# Design review: a minibinder for a Martelella transcriptional regulator

The target was the phosphonate utilization associated transcriptional regulator from Martelella mediterranea, possibly a single domain of it. All structures and outcomes here were computed rather than measured, so real binding may differ.

Target sequence: MSGRGRFSRPALSETIEALTDIAIRHRDASQSQRLGDVFELNDRFHDTLYRAAGNRQLAKAIPHYTFATQPIRTRAFASRDIRKLAIDEHFEMINALTVGDTDRLSEIIARHIRRPKDFYLRANRITGLATPE

Starting design: SSESLFDSTLTKAQEKEILKEAKEIRKAAKKLKDKKAAKKIEGKLDKIEKIVKNNPDIGGKLALEILHLMEEIILEAVEADSQ

The two are predicted to dock like this:
């Protein structure tokens, strides 16, 4: 047992059910191009995940920070490809949580939450370069 | 022109919310059993607060830095023992 990010056993099943429902609804909203719902459901997914994984008071504060920086996230989620990656990663997180692979869960979370910043940096660099390839 | 991508600035209301939430995150971090994680989170909150307090406009680059610091806080919180 790795000892990091330990999850309570009775709450884990309920958490997985909630995350799965949210992930399915998020995918449906993305495929229907209902971007307001995509943002709301993405935030709900992460709130539910973080409440299960960490300190509950810290988890409550984190969604407000992402709201305050949302303009960068909004630009990224306008991309269909970025949304598809986010959908896949939500289900990867659920799988990692289900099997208790906390190291994999952390790696997926890091890749997932860094993507809007990485998109902004790449778009800005591509705009400043002479020729994209 | 393409230079205008991501030029939005945070509103004053958003800046106030960031400072308010930083106080709440700091309170929660002090209750963590993992003192190393708590110290790392507090250091990143210090940086976020400096960005907000020292800059009259928070545009895309500074908002990106706040987002990066938030990413790191999330990862520390996920790894922190909450038992």
């Amino acid at each position: 047992m790795s000892g990091r990010g330990r999850f309570s056993r009775p709450a884990l099943s309920e958490t997985i059910e909630a995350l799965t429902d949210i992930a399915i609804r998020h995918r449906d909203a993305s495929q229907s191009q209902r971007l307001g719902d995509v943002f709301e459901l993405n935030d709900r997914f992460h709130d539910t995940l973080y409440r299960a994984a960490g300190n509950r008071q810290l988890a409550k504060a984190i969604p407000h920070y992402t709201f305050a920086t949302q303009p960068i996230r909004t630009r990224a989620f306008a991309s269909r490809d970025i949304r598809k990656l986010a959908i896949d990663e939500h289900f990867e997180m659920i799988n990692a949580l289900t099997v208790g692979d906390t190291d994999r869960l952390s790696e997926i979370i890091a890749r997932h939450i860094r993507r809007p910043k990485d998109f902004y940096l790449r778009a800005n660099r591509i705009t400043g370069l002479a020729t994209p390839e | 022109s393409s230079e205008s991508l991501f030029d939005s600035t945070l509103t004053k209301a958003q800046e106030k919310e960031i400072l308010k939430e930083a106080k709440e995150i700091r309170k929660a971090a002090k209750k963590l059993k993992d003192k190393k994680a708590a110290k790392k989170i507090e250091g990143k909150l210090d940086k976020i607060e400096k960005i907000v307090k020292n800059n009259p406009d928070i545009g895309g680059k500074l908002a990106l830095e706040i987002l990066h610091l938030m990413e790191e806080i999330i990862l520390e919180a996920v790894e922190a023992d909450s038992q």

The 83-residue binder had three helices and met the target mainly through the first and third. Helix 1 lay along the target's Gln57 to Ala68. Helix 3 covered hydrophobic target residues, including Ile62, Ile72 and Ile113, and formed salt bridges with target Arg114 and Lys117. All edits were to the binder.

## Helix 3 and its salt bridges

The first mutant put lysine in place of Glu72, the salt-bridge partner of target Arg114. Predicted affinity decreased sharply, and no reliable binding pose emerged. The charge reversal probably turned an attraction into a repulsion.

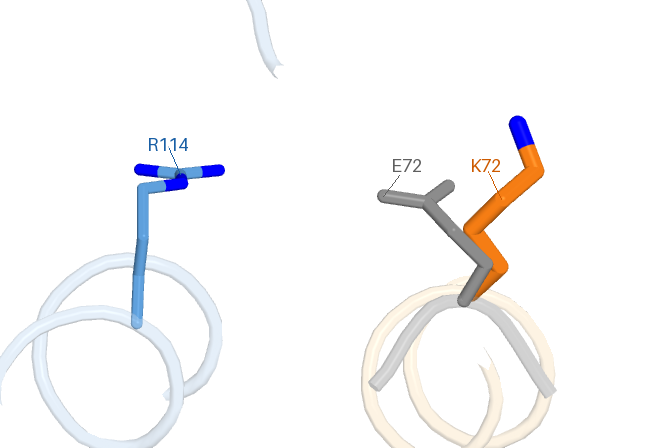
Lysine in place of Glu72 near target Arg114, with the old side chain gray, the new one orange and the target blue. These views use one predicted model apiece and draw its polar contacts as dashes; the text goes by what most predictions agree on, which may be fewer bonds.

The next combined tryptophan in place of both Leu67 and Glu71 with glutamine in place of Glu72. Leu67 had touched target Ile72 and Lys117, while the glutamates paired with target Lys117 and Arg114. Computed binding fell far below the starting design's, leaving the placement uncertain. Crowding by the rings and loss of both charges were plausible causes.

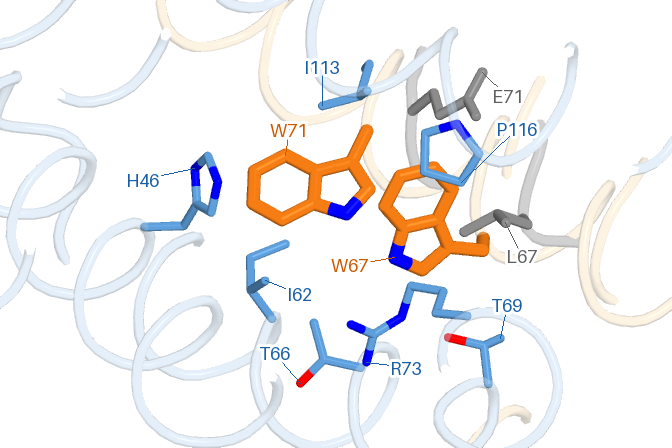
Tryptophan in place of Leu67 and Glu71, among target Ile62, Thr69, Arg73 and Ile113.

Glutamine in place of Gly60 came with isoleucine in place of Ala63. Gly60 had grazed target Ile72 and Tyr120, and Ala63 target Thr69 and Ile72. The predicted effect was positive, making this the current lead. The binder shifted, and Gln60 lay against target Tyr120 and hydrogen-bonded to it, while Ile63 only brushed target Ala68. The new bond may have outweighed contacts lost elsewhere, though neither edit was tested alone.

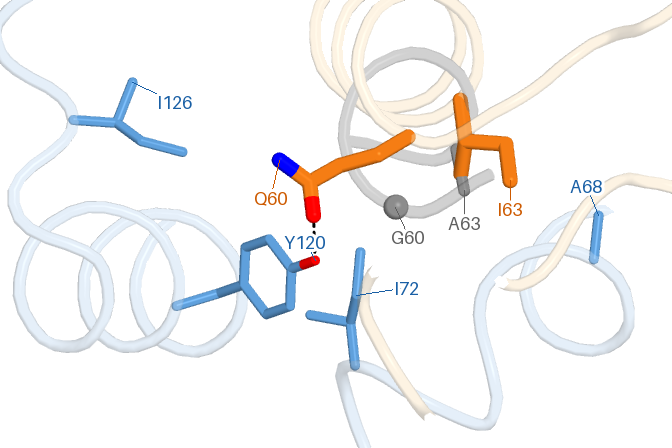
Glutamine in place of Gly60 and isoleucine in place of Ala63, near target Ala68, Ile72 and Tyr120.

Phenylalanine in place of both Leu32 and Leu67 accompanied isoleucine in place of Leu45. Leu32 had skimmed target Asn55, Leu67 rested on target Thr69, Ile72 and Lys117, and Leu45 had no regular partner. Predicted affinity was essentially unchanged, and the edits were dropped. Phe32 met target Asn55 more fully, but Phe67 merely reproduced leucine's contacts and Ile45 added none.

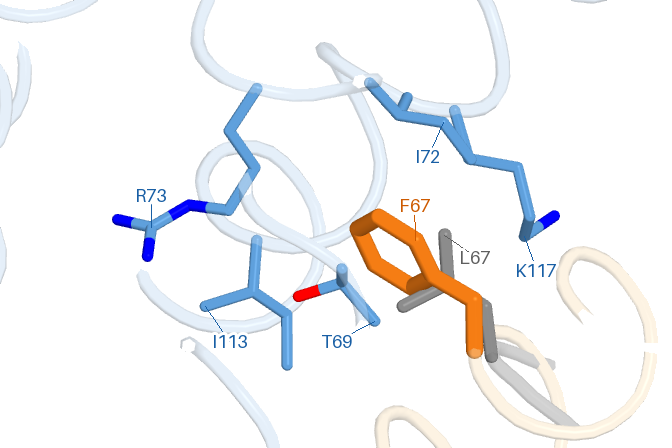
Phenylalanine in place of Leu67, near target Thr69, Ile72 and Lys117.

Another mutant had methionine in place of Phe6, which leaned on target Tyr120, and alanine in place of Glu71, which contacted target Ile113, Arg114 and Lys117. It was predicted to bind more weakly than the current lead. Met6 hardly reached the tyrosine, and Ala71 kept only target Ile113, giving up the salt bridge. Either loss could have been responsible.

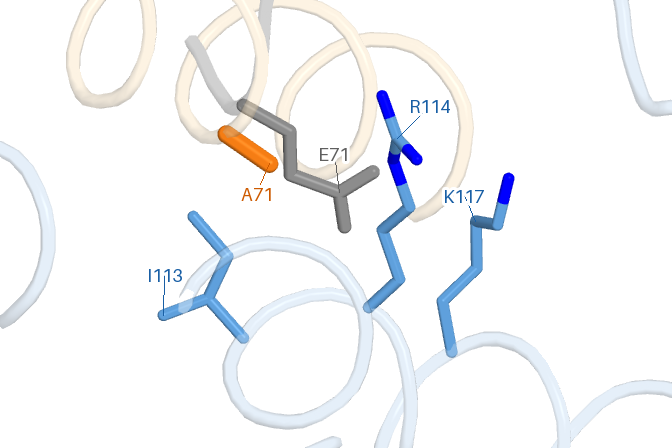
Alanine in place of Glu71, near target Ile113, Arg114 and Lys117.

Aspartate in place of Gln60, the partner of target Tyr120, was paired with valine in place of Ala22, which lay outside the interface. Computed binding stayed about level, so the current lead stood. Val22 made no lasting contact, and Asp60 lost the hydrogen bond. That bond may have been dispensable, or offset by closer contact between binder Leu32 and target Asn55.

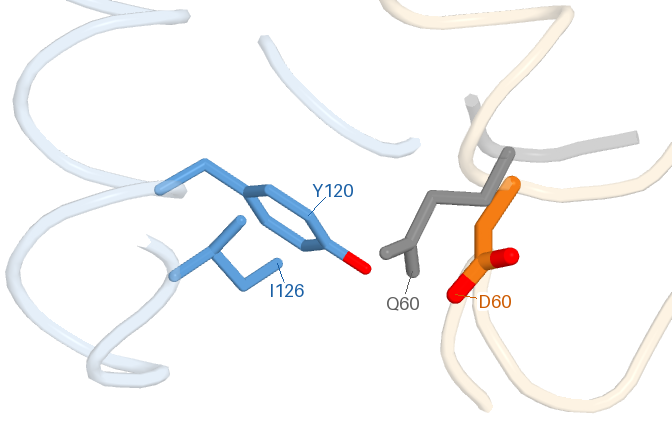
Aspartate in place of Gln60, near target Tyr120 and Ile126.

## The loop into helix 2

Arginine in place of Leu32 changed a loop residue that lightly touched target Asn55. The predicted effect was strongly negative, with no dependable pose. So faint a contact did not explain this, although a charged side chain might have disturbed the binder's own packing.

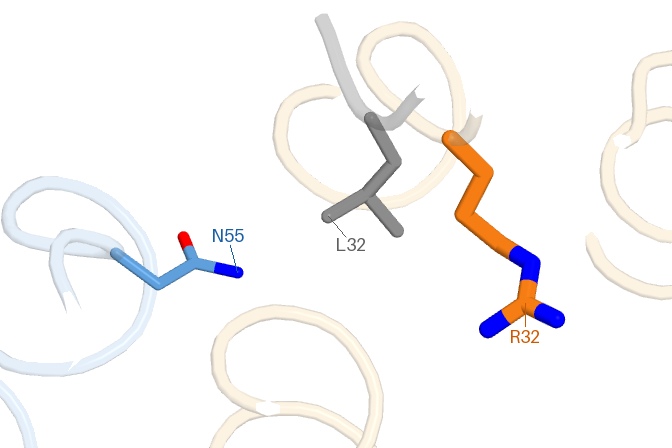
Arginine in place of Leu32, laid onto the earlier design's pose beside target Asn55.

Isoleucine in place of Ala37 altered a helix 2 position with no consistent target contact. Predicted affinity increased, and the mutant became the current lead. Ile37 also stayed off the target, but the binder moved, bringing its Leu5 against target Tyr120 and its Leu32 against target Asn55. The benefit was presumably indirect, perhaps through packing between the binder's helices.

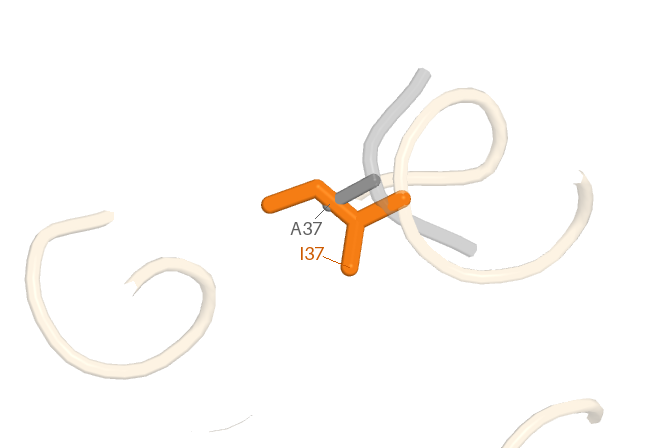
Isoleucine in place of Ala37, with no target residue close enough to draw.

## The middle and end of helix 3

Leucine in place of Gln14, tyrosine in place of Glu65 and leucine in place of Val78 were tried together. Only Val78 had a steady partner, target Ile109. The combination was expected to hurt binding badly, and the binder could not be placed with confidence. No single edit could be blamed.

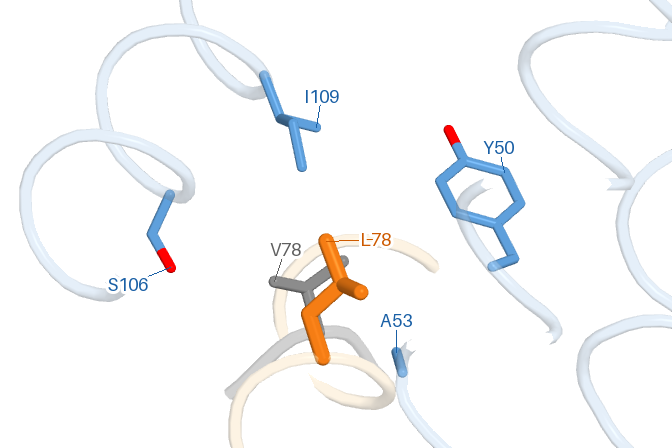
Leucine in place of Val78, near target Tyr50 and Ile109.

Tyrosine in place of Glu65 was then combined with lysine in place of Glu15 and tyrosine in place of Met70. Neither glutamate had engaged the target, whereas Met70 lay on target Tyr65. Computed binding went up, and all three edits entered the current lead. The binder's new Tyr65 reached target Pro132, and its His68 and Ser82 gained target Leu129 and Thr102, respectively. Lys15 and Tyr70 had no stable partners, so contact with the target's tail was a plausible source of the gain.

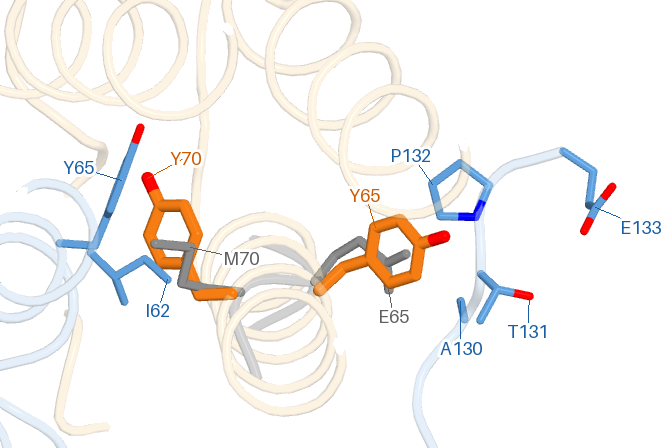
Tyrosine in place of Met70 and Glu65, with target Ile62, Tyr65 and Pro132.

## Helix 1 and the adjoining face of helix 3

Phenylalanine went in place of Glu21, which had only grazed target Ala61. This mutant was predicted to bind far more weakly. Phe21 contacted target Ala61, His64 and Tyr65, but the pose changed, and binder Gln14, Ile25 and Ala28 lost contacts while Ala13 and Glu17 gained others. The ring may have fitted poorly among its neighbours in this design.

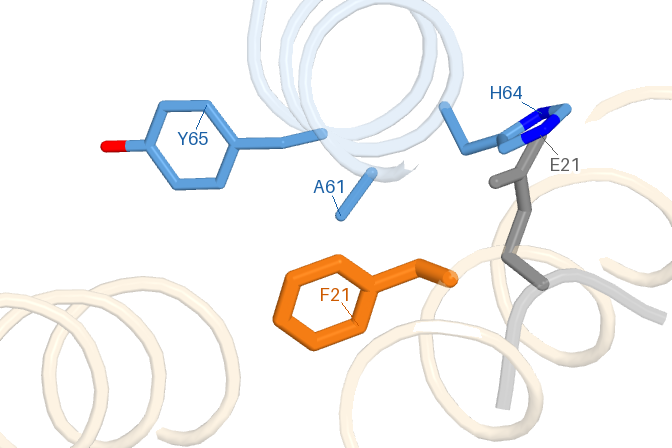
Phenylalanine in place of Glu21, near target Ala61, His64 and Tyr65.

Tryptophan in place of Glu21, beside target Ala61, came with leucine in place of Ile25 and glutamate in place of Leu75. Ile25 had touched target Ala61 and Ile62, and Leu75 target Ile109, Ala110 and Ile113. Predicted affinity decreased steeply, and no convincing complex formed. A charge on that hydrophobic patch was probably costly, though the other edits may have contributed.

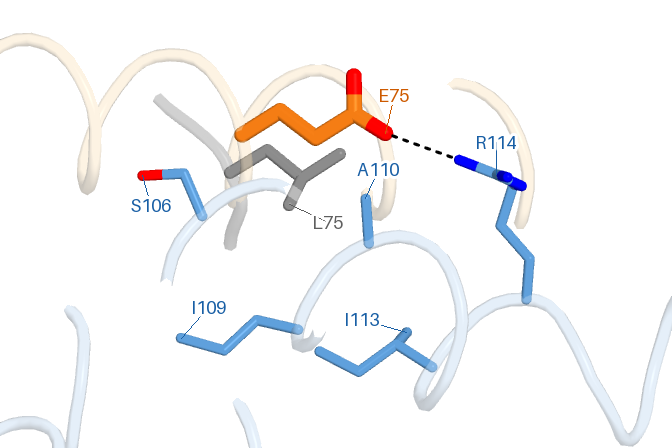
Glutamate in place of Leu75, near target Ile109, Ala110 and Ile113.

The next mutant carried serine in place of Glu3, isoleucine in place of Leu32 and alanine in place of Val78. Glu3 had brushed target Arg75 and Asn124, Leu32 sat on target Asn55 and Leu58, and Val78 on target Tyr50 and Ile109. Computed binding went down markedly. Ser3 kept its faint contacts, but Ile32 scarcely reached target Leu58 and Ala78 lost both partners, suggesting that packing had become too sparse.

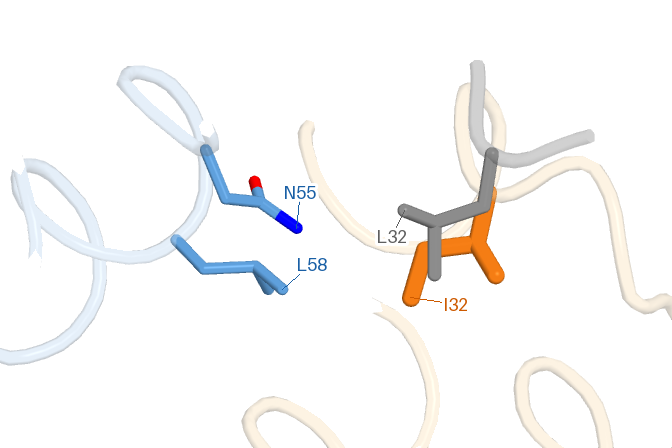
Isoleucine in place of Leu32, near target Asn55 and Leu58.

Phenylalanine in place of Glu21 was paired with leucine in place of Val78, changing the residues beside target Ala61 and against target Tyr50 and Ile109. The predicted effect was large and negative. With no trustworthy pose, contacts offered no explanation.

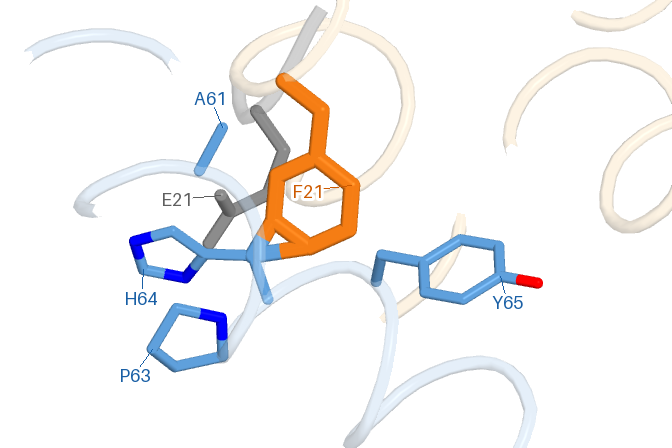
Phenylalanine in place of Glu21, with target Ala61, Pro63, His64 and Tyr65.

The same two edits were then joined by methionine in place of Tyr70, which had no firm target contact. This mutant was predicted to bind more tightly than the current lead and replaced it. In a shifted pose, Phe21 touched target Ala61 and shared target Tyr65 with Met70, while Leu78 spanned target Tyr50, Leu58 and Ile109. Only position 70 differed from the preceding mutant, so methionine made the difference in this setting. Its flexible chain may have left room for Phe21 that tyrosine denied.

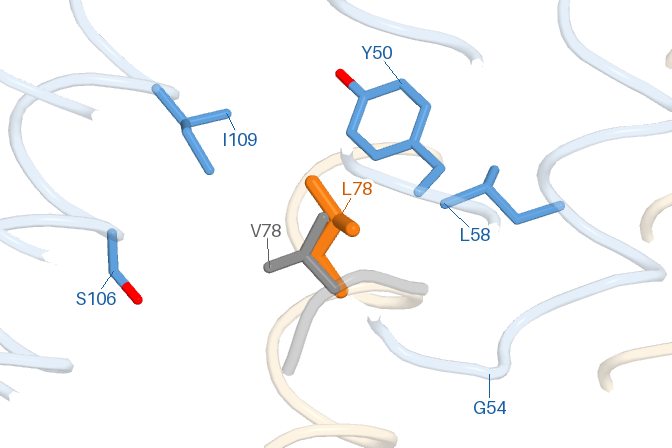
Leucine in place of Val78, near target Tyr50, Leu58 and Ile109.

Glutamine in place of Glu24, which lay against target Lys60 and Ala61, accompanied phenylalanine in place of Leu62, which touched target Pro132. The pair was expected to hurt binding and was not kept. Gln24 retained its contacts and Phe62 added target Ala130 and Thr131, but binder Gln60 and Leu64 lost packing against target Tyr120 and Leu121, respectively. Those losses, or removing a negative charge near target Lys60, may have outweighed the additions.

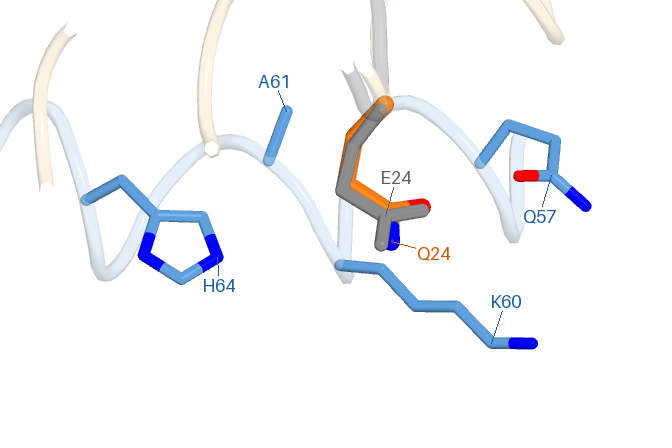
Glutamine in place of Glu24, near target Gln57, Lys60, Ala61 and His64.

## The whole interface

The best design was the mutant combining Phe21, Met70 and Leu78, which also inherited Lys15, Ile37, Gln60, Ile63 and Tyr65. It was predicted to bind far more tightly than the start, with a confidently modelled interface.

Final design: SSESLFDSTLTKAQKKEILKFAKEIRKAAKKLKDKKIAKKIEGKLDKIEKIVKNNPDIGQKLILYILHLMEEIILEALEADSQ

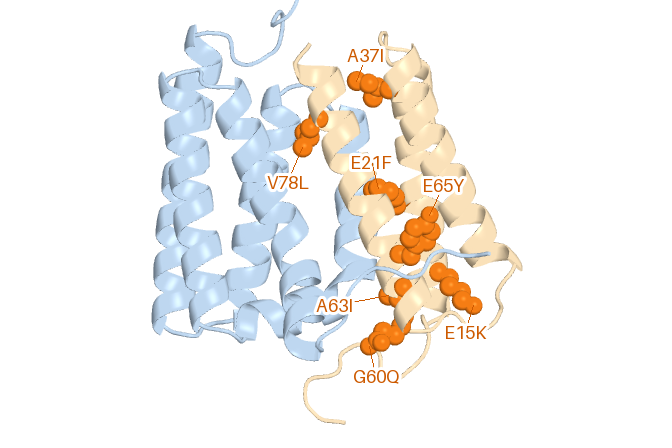
The final complex, with the target pale blue, the binder pale orange and side chains that differ from the start as orange spheres.

The predictions favored a hydrophobic face on helix 3, with Leu64, Leu67, Ile74, Leu75 and Leu78 covering the target's nonpolar surface. Beside it, they favored glutamates at binder positions 71 and 72, opposite target Lys117 and Arg114. Around target Tyr65, the preferred pairing was aromatic Phe21 with flexible Met70, seen only alongside Leu78. At the edges, the best design held Phe6 and Gln60 against target Tyr120 and its own Tyr65 against target Pro132, with Ile37 apparently helping indirectly.

The predictions argued against lysine at binder position 72, arginine at 32, and Phe21 together with Tyr70. Less certainly, because the edits came in groups, they also disfavored tryptophan at 67 and 71, glutamate at 75, and alanine at 71 or 78.